Minibinder designs against a Methylobacterium HTH HARE-type domain-containing protein

Target sequence: MPEDKPFVVEGYEVPTRIVDAAMQEIGSRSGFRAGEIQAFLVESGVPTAAVDPKYGPWGPANRIADRLLQRARRAGLIEYRKGLWHRRPSAGARTAAGT

Starting binder: MKIKMSKKEAEKILRKLIREEIKEFTKGYNLDNPADAQQAFNDVRSSAGEKGDELLPPNLSEDDVDRLADEEWNKYRQ

Structure prediction before any mutation:
Amino acid sequence: MPEDKPFVVEGYEVPTRIVDAAMQEIGSRSGFRAGEIQAFLVESGVPTAAVDPKYGPWGPANRIADRLLQRARRAGLIEYRKGLWHRRPSAGARTAAGT
Amino acid sequence: MKIKMSKKEAEKILRKLIREEIKEFTKGYNLDNPADAQQAFNDVRSSAGEKGDELLPPNLSEDDVDRLADEEWNKYRQ
């Protein structure tokens, strides 16, 4: 998978198994909040405290959740509406040539 | 389609978007409650990311977006 790079946020390298599990949760839910994915990541062992205090109280789980959600949206899997993420209706065939 | 825009111009527009989303999504929360503050910030990030992708060229990294959102949120919370 050519775009499958190590996922590092705030110096924390996210284990691939956690990324896969989180993407599975994103794909299995309907009408969910970003905080639910953040909580899933914390329950999976992602640190809650920022590596550097300048990042405030959110910690890596908050950023990881947002990045995974945004990537899923860019891939056409989910959409954001008024505080909730929703699965898009069947994406059908998508072209790889979105330039 | 790519809109020609400098990185600095894109940052300026994204900061404006973020400030607008902060105003919108903080209205229904008690920001002295940490859980509410986190939820408001999550909403801001989600909405600004979507709108930014619709309006701006892909010349801002995920780290850039994080930095801009943190800076605008910290200004608001001073």
């Amino acid at each position: 998978m050519p775009e499958d790079k190590p996922f590092v946020v705030e110096g924390y390298e996210v284990p691939t198994r956690i990324v896969d599990a989180a993407m599975q949760e994103i794909g299995s839910r309907s009408g969910f909040r970003a905080g639910e994915i953040q909580a899933f990541l914390v329950e999976s062992g992602v640190p809650t405290a920022a590596v550097d205090p300048k990042y405030g109280p959110w910690g890596p789980a908050n950023r990881i959740a947002d990045r995974l959600l945004q990537r899923a949206r860019r891939a056409g899997l989910i959409e954001y509406r008024k505080g909730l993420w929703h699965r898009r209706p069947s994406a059908g065939a998508r072209t790889a040539a979105g330039t | 389609m790519k809109i020609k825009m400098s990185k600095k111009e894109a940052e300026k527009i994204l900061r404006k978007l973020i400030r607008e989303e902060i105003k919108e999504f903080t209205k229904g929360y008690n920001l002295d409650n940490p859980a509410d503050a986190q939820q408001a910030f999550n909403d801001v990030r989600s909405s600004a990311g979507e709108k930014g992708d619709e309006l701006l060229p892909p010349n801002l990294s995920e780290d850039d977006v994080d930095r801009l959102a943190d800076e605008e949120w910290n200004k608001y919370r001073q």

All structures and outcomes here are predictions, and none comes from a measurement.

1. The swaps D53Y and D66Y go into the starting binder, and the design underperforms it by a wide margin in silico. Binder D53 had formed salt bridges with target R73 and R74, and binder D66 with target R67. The variant cannot be placed reliably, but neutral tyrosines would give up those charge pairs, a likely cost against so many arginines. The start remains the parent, the running best on which each new design is built.

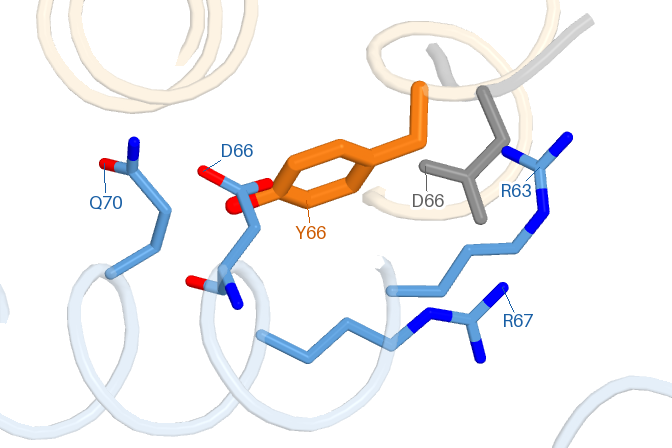
Binder swap D66Y is laid onto the parent's pose, with the old side chain gray, the new one orange, and target R63, D66, R67 and Q70 blue. These views use one predicted model apiece and draw its polar contacts as dashes; the description keeps to bonds found in a majority of the models.

2. With A37E and D70Y, the design far outperforms the parent in silico. On binder helix 3, position 70 trades a salt bridge to target R63 for contact with target Y55, G56, P57 and W58, a stretch whose rings and backbone suit an aromatic partner. On helix 2, binder E37 rests against target W58, which alanine only grazed. Binder D63 takes over the pairing with target R63. The broader packing plausibly explains the gain, though neither swap is isolated. Both carry forward.

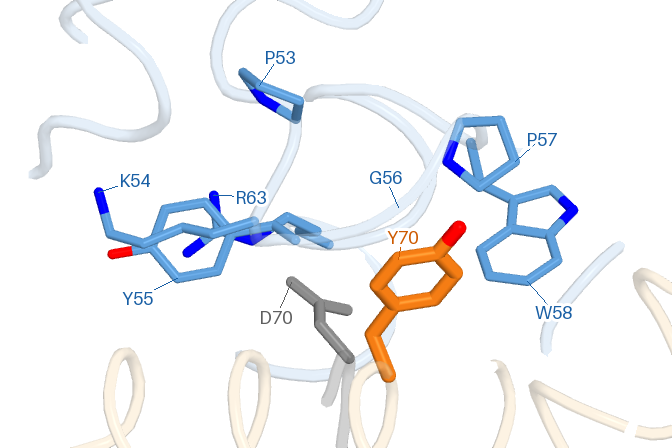
Binder swap D70Y is shown with target Y55, G56, P57, W58 and R63.

3. F25W, F41Y, G49N and E50I together outperform the parent in silico. On binder helix 1, W25 lies against target Y80, K82 and G83, a patch the smaller phenylalanine scarcely reached. On helix 2, binder N49 meets target Q70 and hydrogen-bonds to target R74, while binder I50 keeps contact with target R73 and adds Y80. Binder Y41 stays against target W58. Fuller coverage around target Y80 may contribute, and all four swaps enter the parent.

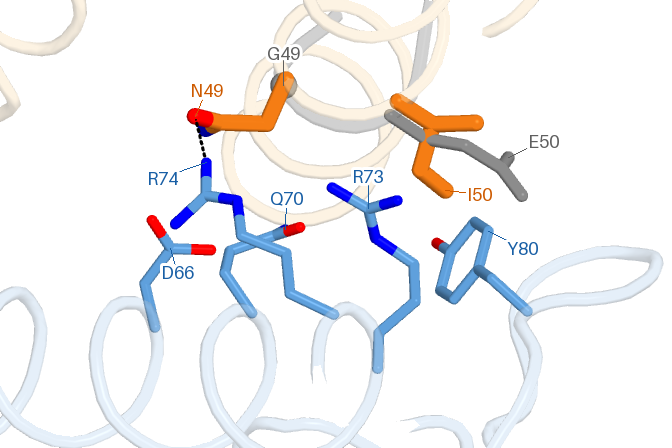
Binder swaps E50I and G49N appear with target Q70, R73, R74 and Y80.

4. The design carrying S46D and G52A underperforms in silico. On helix 2, binder S46 had rested against target Y80. Aspartate keeps that contact and adds hydrogen bonds to target Q70 and W85, but brings a negative charge close to target D66. Binder position 52 has no lasting target contact in either form. Repulsion or an effect of alanine within the binder could be responsible, and neither swap is kept.

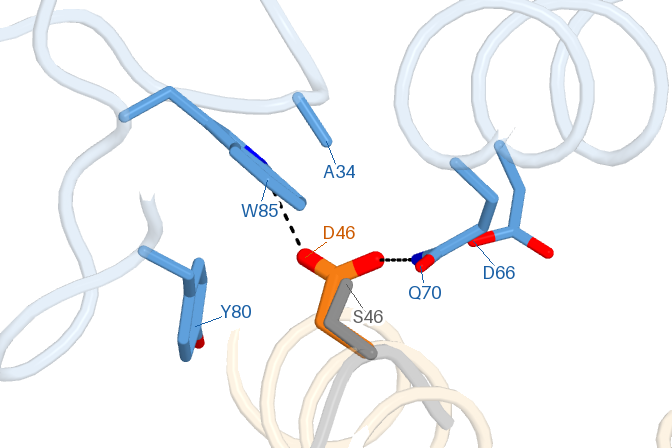
Binder swap S46D is shown with target D66, Q70, Y80 and W85.

5. Pairing R45Q with S46D gives a design that greatly underperforms in silico. On helix 2, binder Q45 preserves the hydrogen bond to target N62 and still touches target D66, but cannot form arginine's salt bridge with it. Binder D46 again sits near that same acid. Removing a positive partner while adding a negative neighbour probably suits this spot poorly. The parent stands.

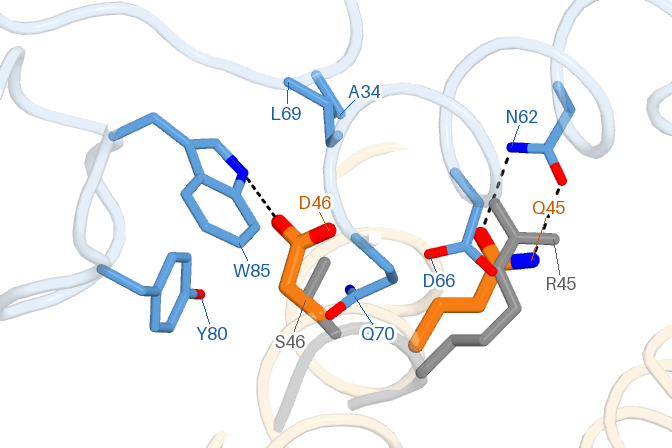
Binder swaps S46D and R45Q appear with target N62, D66, Y80 and W85.

6. S46D and E62D leave the design about level with the parent in silico. On helix 3, the shorter binder D62 retains glutamate's salt bridges to target R67 and R74. Binder D46 still approaches target D66 while contacting target Q70, Y80 and W85, so this like-charge pairing does not always bring a net penalty. The swaps are not carried forward.

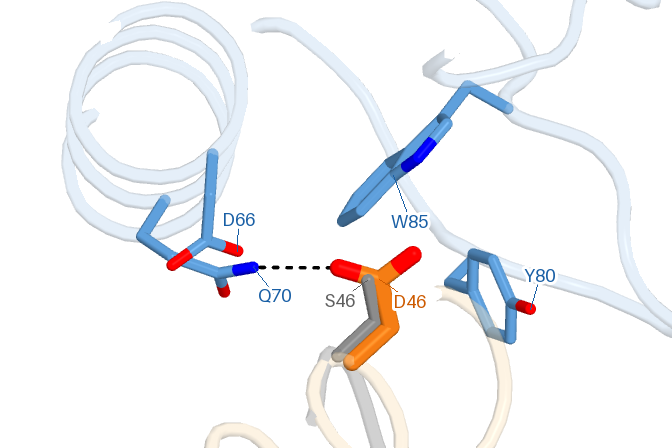
Binder swap S46D is drawn among target D66, Q70, Y80 and W85.

7. With N49K and E62K, the design outperforms the parent in silico. Binder K49 gives up asparagine's hydrogen bond to target R74 and forms a salt bridge with target D66, although it also nears the positive target R67. Binder K62 still touches target R67 but loses glutamate's salt bridges. Elsewhere, binder S46 regains a backbone hydrogen bond with target Q70, and binder R67 meets target K54. Better charge pairing at target D66 may outweigh the losses. This design becomes the parent.

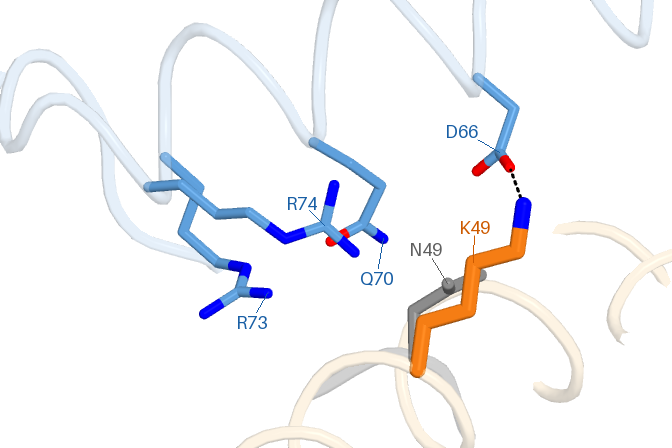
Binder swap N49K is shown with target D66, Q70, R73 and R74.

8. S47V and Y70F roughly match the parent in silico. On helix 2, binder V47 makes fuller contact with target Y80 than serine did, while binder W25 loses its contact with that ring. Binder F70 covers the same target stretch as tyrosine, Y55 through W58, suggesting that the ring matters more than its hydroxyl. The parent is unchanged.

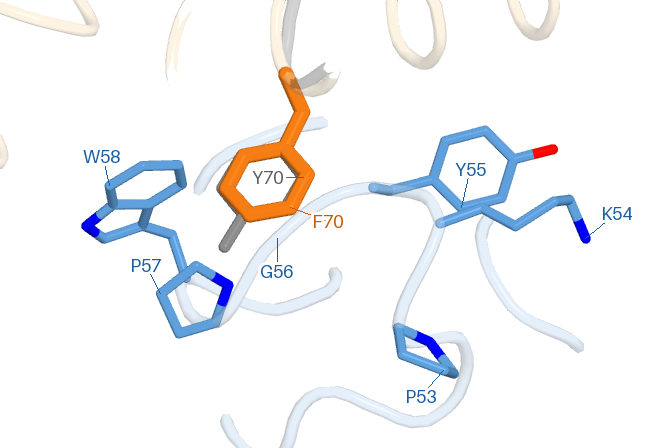
Binder swap Y70F appears with target Y55, G56, P57 and W58.

9. Introducing N42F and D43E on helix 2 makes the design underperform in silico. Binder F42 touches target A34, N62 and D66 but lacks asparagine's hydrogen bond to target N62. Binder E43 exchanges a hydrogen bond to target Y80 for a salt bridge to target R33 and contact with G83. The short, hydrogen-bonding originals seem to fit better, and they stay.

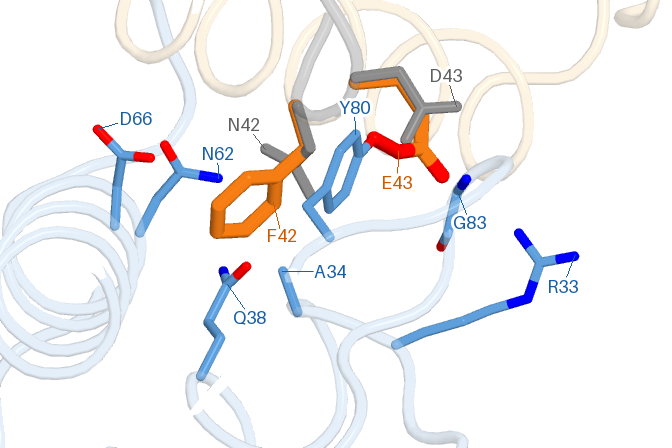
Binder swaps N42F and D43E are shown with target R33, A34, N62, D66, Y80 and G83.

10. E37A, D53Y, D63E and Y70W yield a design that heavily underperforms in silico and is set aside. No dependable bound arrangement emerges, so the new contacts are unknown. The swaps remove the charge that binder D53 offers target R73 and R74, lengthen the acid facing target R63 and R67, and alter both swapped positions that meet target W58. Any of these could contribute.

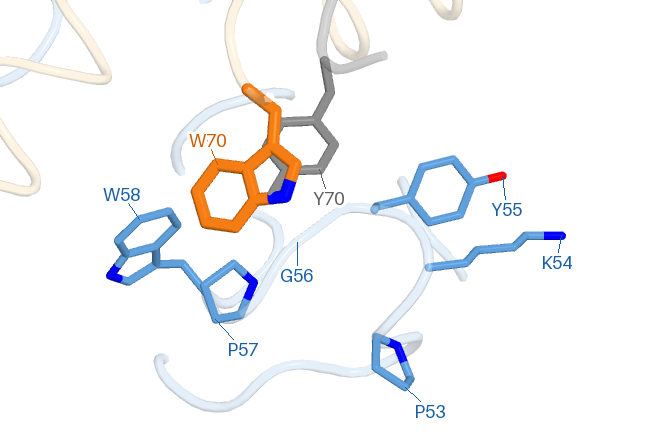
Binder swap Y70W is drawn with target Y55, G56, P57 and W58.

11. The combination of D43G, S47T, D53Q and R67K far underperforms in silico, and its placement on the target is uncertain. Glycine cannot supply binder D43's side-chain hydrogen bond to target Y80 and may loosen helix 2. Glutamine lacks the charge that pairs binder D53 with target R73 and R74. Losing that acid is a feature shared with designs 1 and 10, which makes it a suspect. The parent is retained.

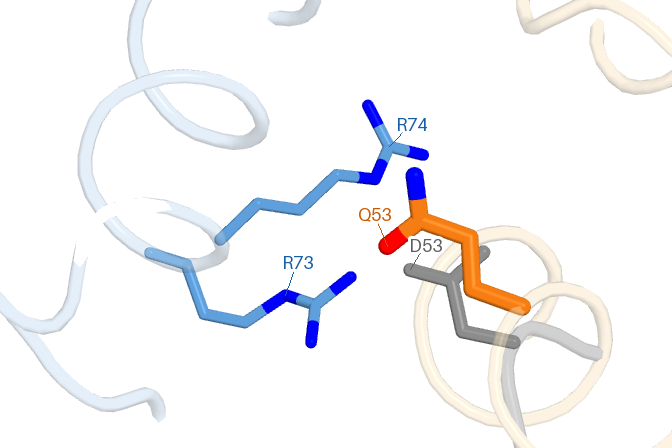
Binder swap D53Q is laid onto the parent's pose beside target R73 and R74.

12. With Y41N and R45Q, the design underperforms by a large margin in silico. Binder N41 hydrogen-bonds to target N62 but abandons tyrosine's contact with target W58, which binder E37 also loses. Binder Q45 remains against target D66 without arginine's salt bridge or its hydrogen bond to target N62. Aromatic packing and charge pairing both appear to suffer, and neither swap is kept.

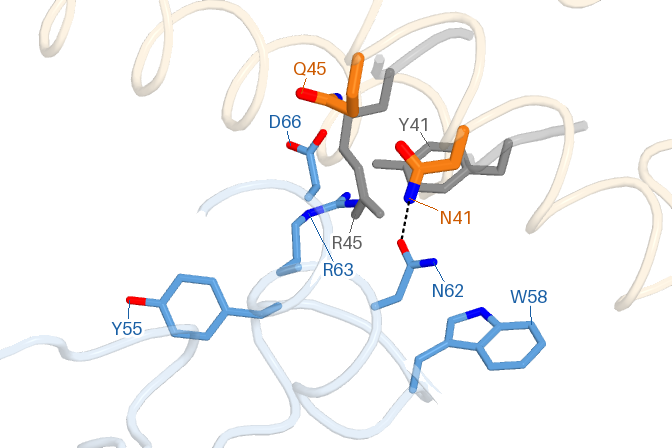
Binder swaps R45Q and Y41N appear with target W58, N62, R63 and D66.

13. Y29H, R45Q, I50A and Y70K together underperform severely in silico and are dropped. The model settles on no trustworthy complex. In the parent, binder loop residue Y29 only brushes target R33, so the other swaps seem likelier causes. They remove a charge facing target D66, bulk against target R73 and Y80, and the ring lying along target Y55 through W58.

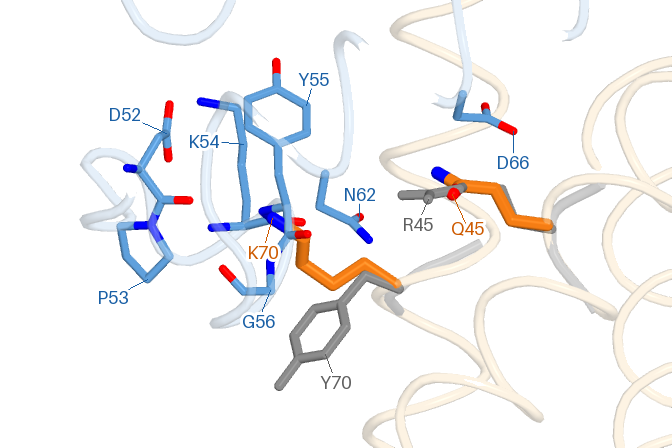
Binder swaps Y70K and R45Q are laid onto the parent's pose with target K54, Y55, G56, N62 and D66.

14. A design with E37K, I50A, K62N and D66S greatly underperforms in silico. Binder K37 loses steady contact with target W58, and binder A50 keeps target R73 but no longer reaches Y80. Binder N62 still touches target R67. Binder S66 stays beside target Y55 but forfeits the salt bridges to target R63 and R67. These scattered losses probably add up, and the parent stands.

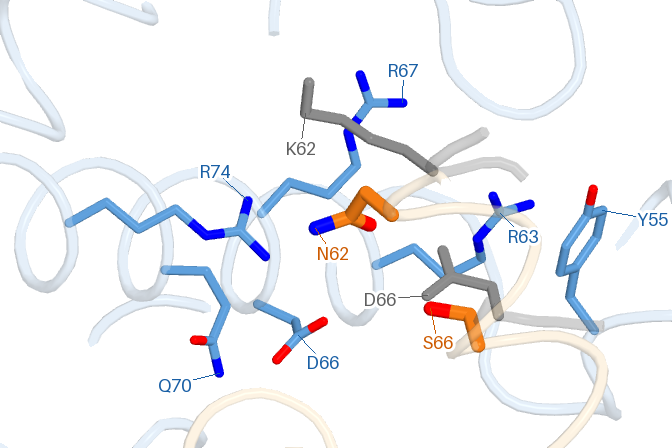
Binder swaps D66S and K62N are shown with target Y55, R63, D66 and R67.

15. Q38R and S46Q perform about as well as the parent in silico. On helix 2, binder R38 stays against target W58 but loses the hydrogen bond to target Q38. Binder Q46 hydrogen-bonds to target Y80 and W85, in place of serine's bonds to target D66 and Q70. The exchange looks roughly even, and the swaps are not adopted.

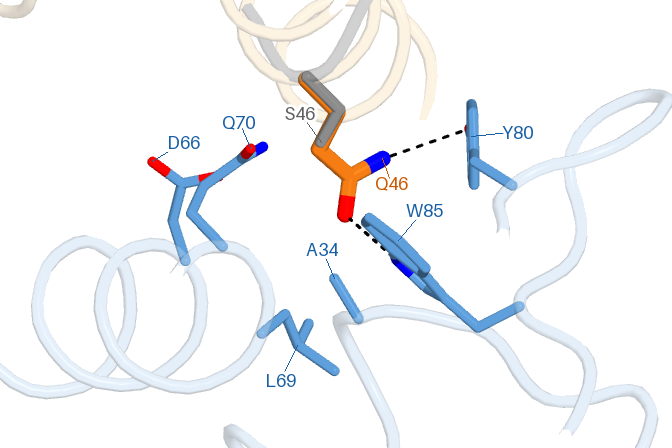
Binder swap S46Q is drawn with target D66, Q70, Y80 and W85.

16. Q38L, N42E, K62E and D66R produce a design that far underperforms in silico. Binder R66 gains a salt bridge to target D66, but loses those to target R63 and R67 and puts a positive charge beside target R63. Binder E62 now sits near the like-charged target D66. Binder L38 loses the hydrogen bond to target Q38, while binder E42 keeps the one to target N62. Binder R45 also loses contacts, suggesting a disrupted polar network. Nothing carries forward.

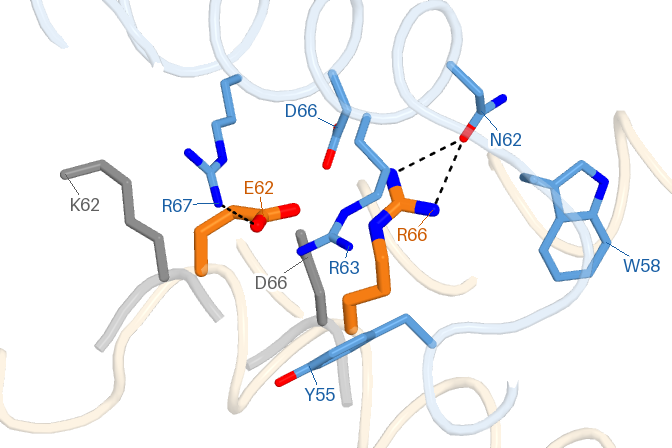
Binder swaps D66R and K62E appear with target Y55, N62, R63, D66 and R67.

17. With I50S and Y70N, the design underperforms drastically in silico and is discarded. Its position on the target is unresolved. Binder I50 had leaned on target R73 and Y80, and binder Y70 on target Y55 through W58. Small polar side chains presumably cannot offer comparable nonpolar surface, though the cost of each swap is not separable.

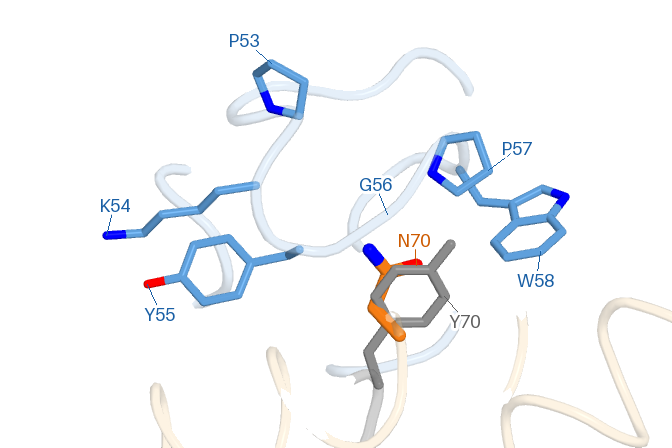
Binder swap Y70N is shown with target Y55, G56, P57 and W58.

18. Y29S, Q38L, R45L and D63Y underperform by a wide margin in silico. Binder L45 touches target D66 without pairing with its charge, and binder Y63 only skims target R63 and R67, where aspartate formed salt bridges. Binder L38 again lacks the hydrogen bond to target Q38, and binder S29 makes no lasting contact. Lost charge pairing is a plausible cause, and the parent stays.

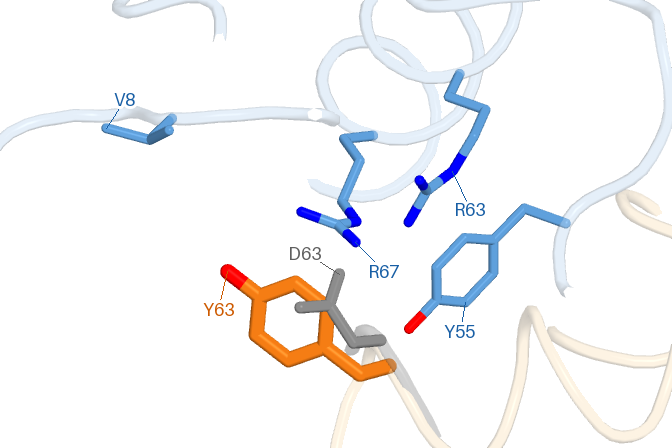
Binder swap D63Y is drawn with target V8, Y55, R63 and R67.

19. The design bearing Y41F, N42Q, R45W and S46G strongly underperforms in silico. Binder F41 keeps contact with target W58, and binder Q42 adds a hydrogen bond to target Q38 while retaining N62. Binder W45 spreads over target N62, R63 and D66 without arginine's polar bonds, and binder G46 loses serine's contacts with target D66 and Y80. Extra bulk apparently does not make up for fewer polar partners at target D66. The swaps are not kept.

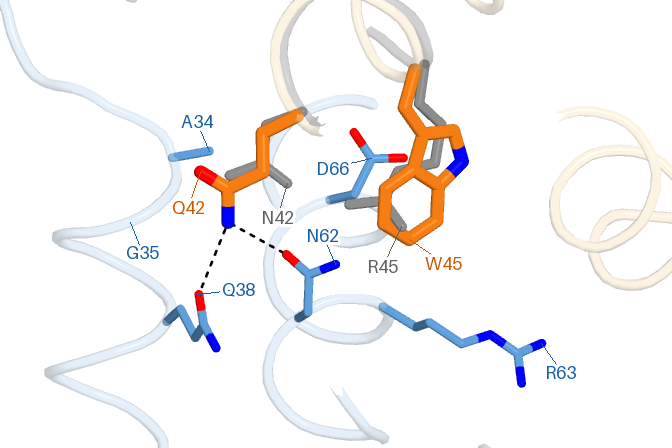
Binder swaps N42Q and R45W appear with target A34, Q38, N62, R63 and D66.

The best overall is design 7, which carries F25W, E50I, A37E, F41Y, G49K, E62K and D70Y relative to the start. It far outperforms the start in silico, and its interface is predicted with confidence.

Final binder: MKIKMSKKEAEKILRKLIREEIKEWTKGYNLDNPADEQQAYNDVRSSAKIKGDELLPPNLSKDDVDRLAYEEWNKYRQ

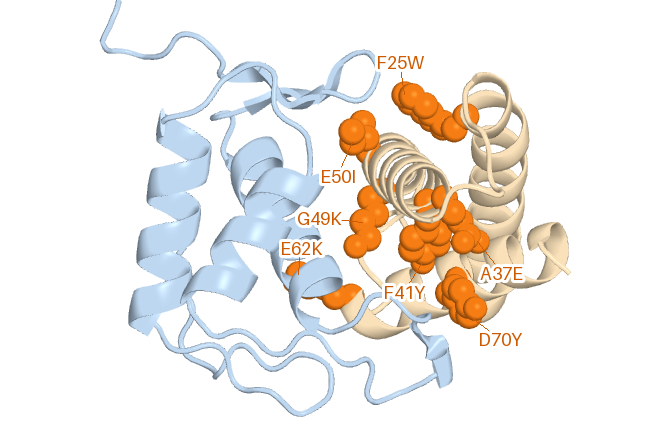
The whole final complex shows the target in pale blue and the binder in pale orange, with side chains that differ from the start as orange spheres.

The predictions favor a binder that covers the target's aromatic patches and complements its charges, although every design changes several residues, so individual roles are inferred. Binder position 70 is best served by tyrosine or phenylalanine along target Y55 through W58, with binder E37 and an aromatic residue at 41 also meeting target W58. Bulky nonpolar side chains such as binder W25 and I50 suit the area around target Y80.

For charge, the predictions favor binder D53 facing target R73 and R74, and binder D63 and D66 facing target R63 and R67. Target D66 calls for positive partners, supplied by binder R45 and K49. Short hydrogen-bonding residues suit binder positions 42 and 43, while positions 38, 46, 47 and 62 allow some variation.

The predictions argue against neutralizing binder R45, D53, D63 or D66, shrinking binder I50, or removing the rings at binder positions 41 and 70. Every design that includes such a swap far underperforms its parent in silico.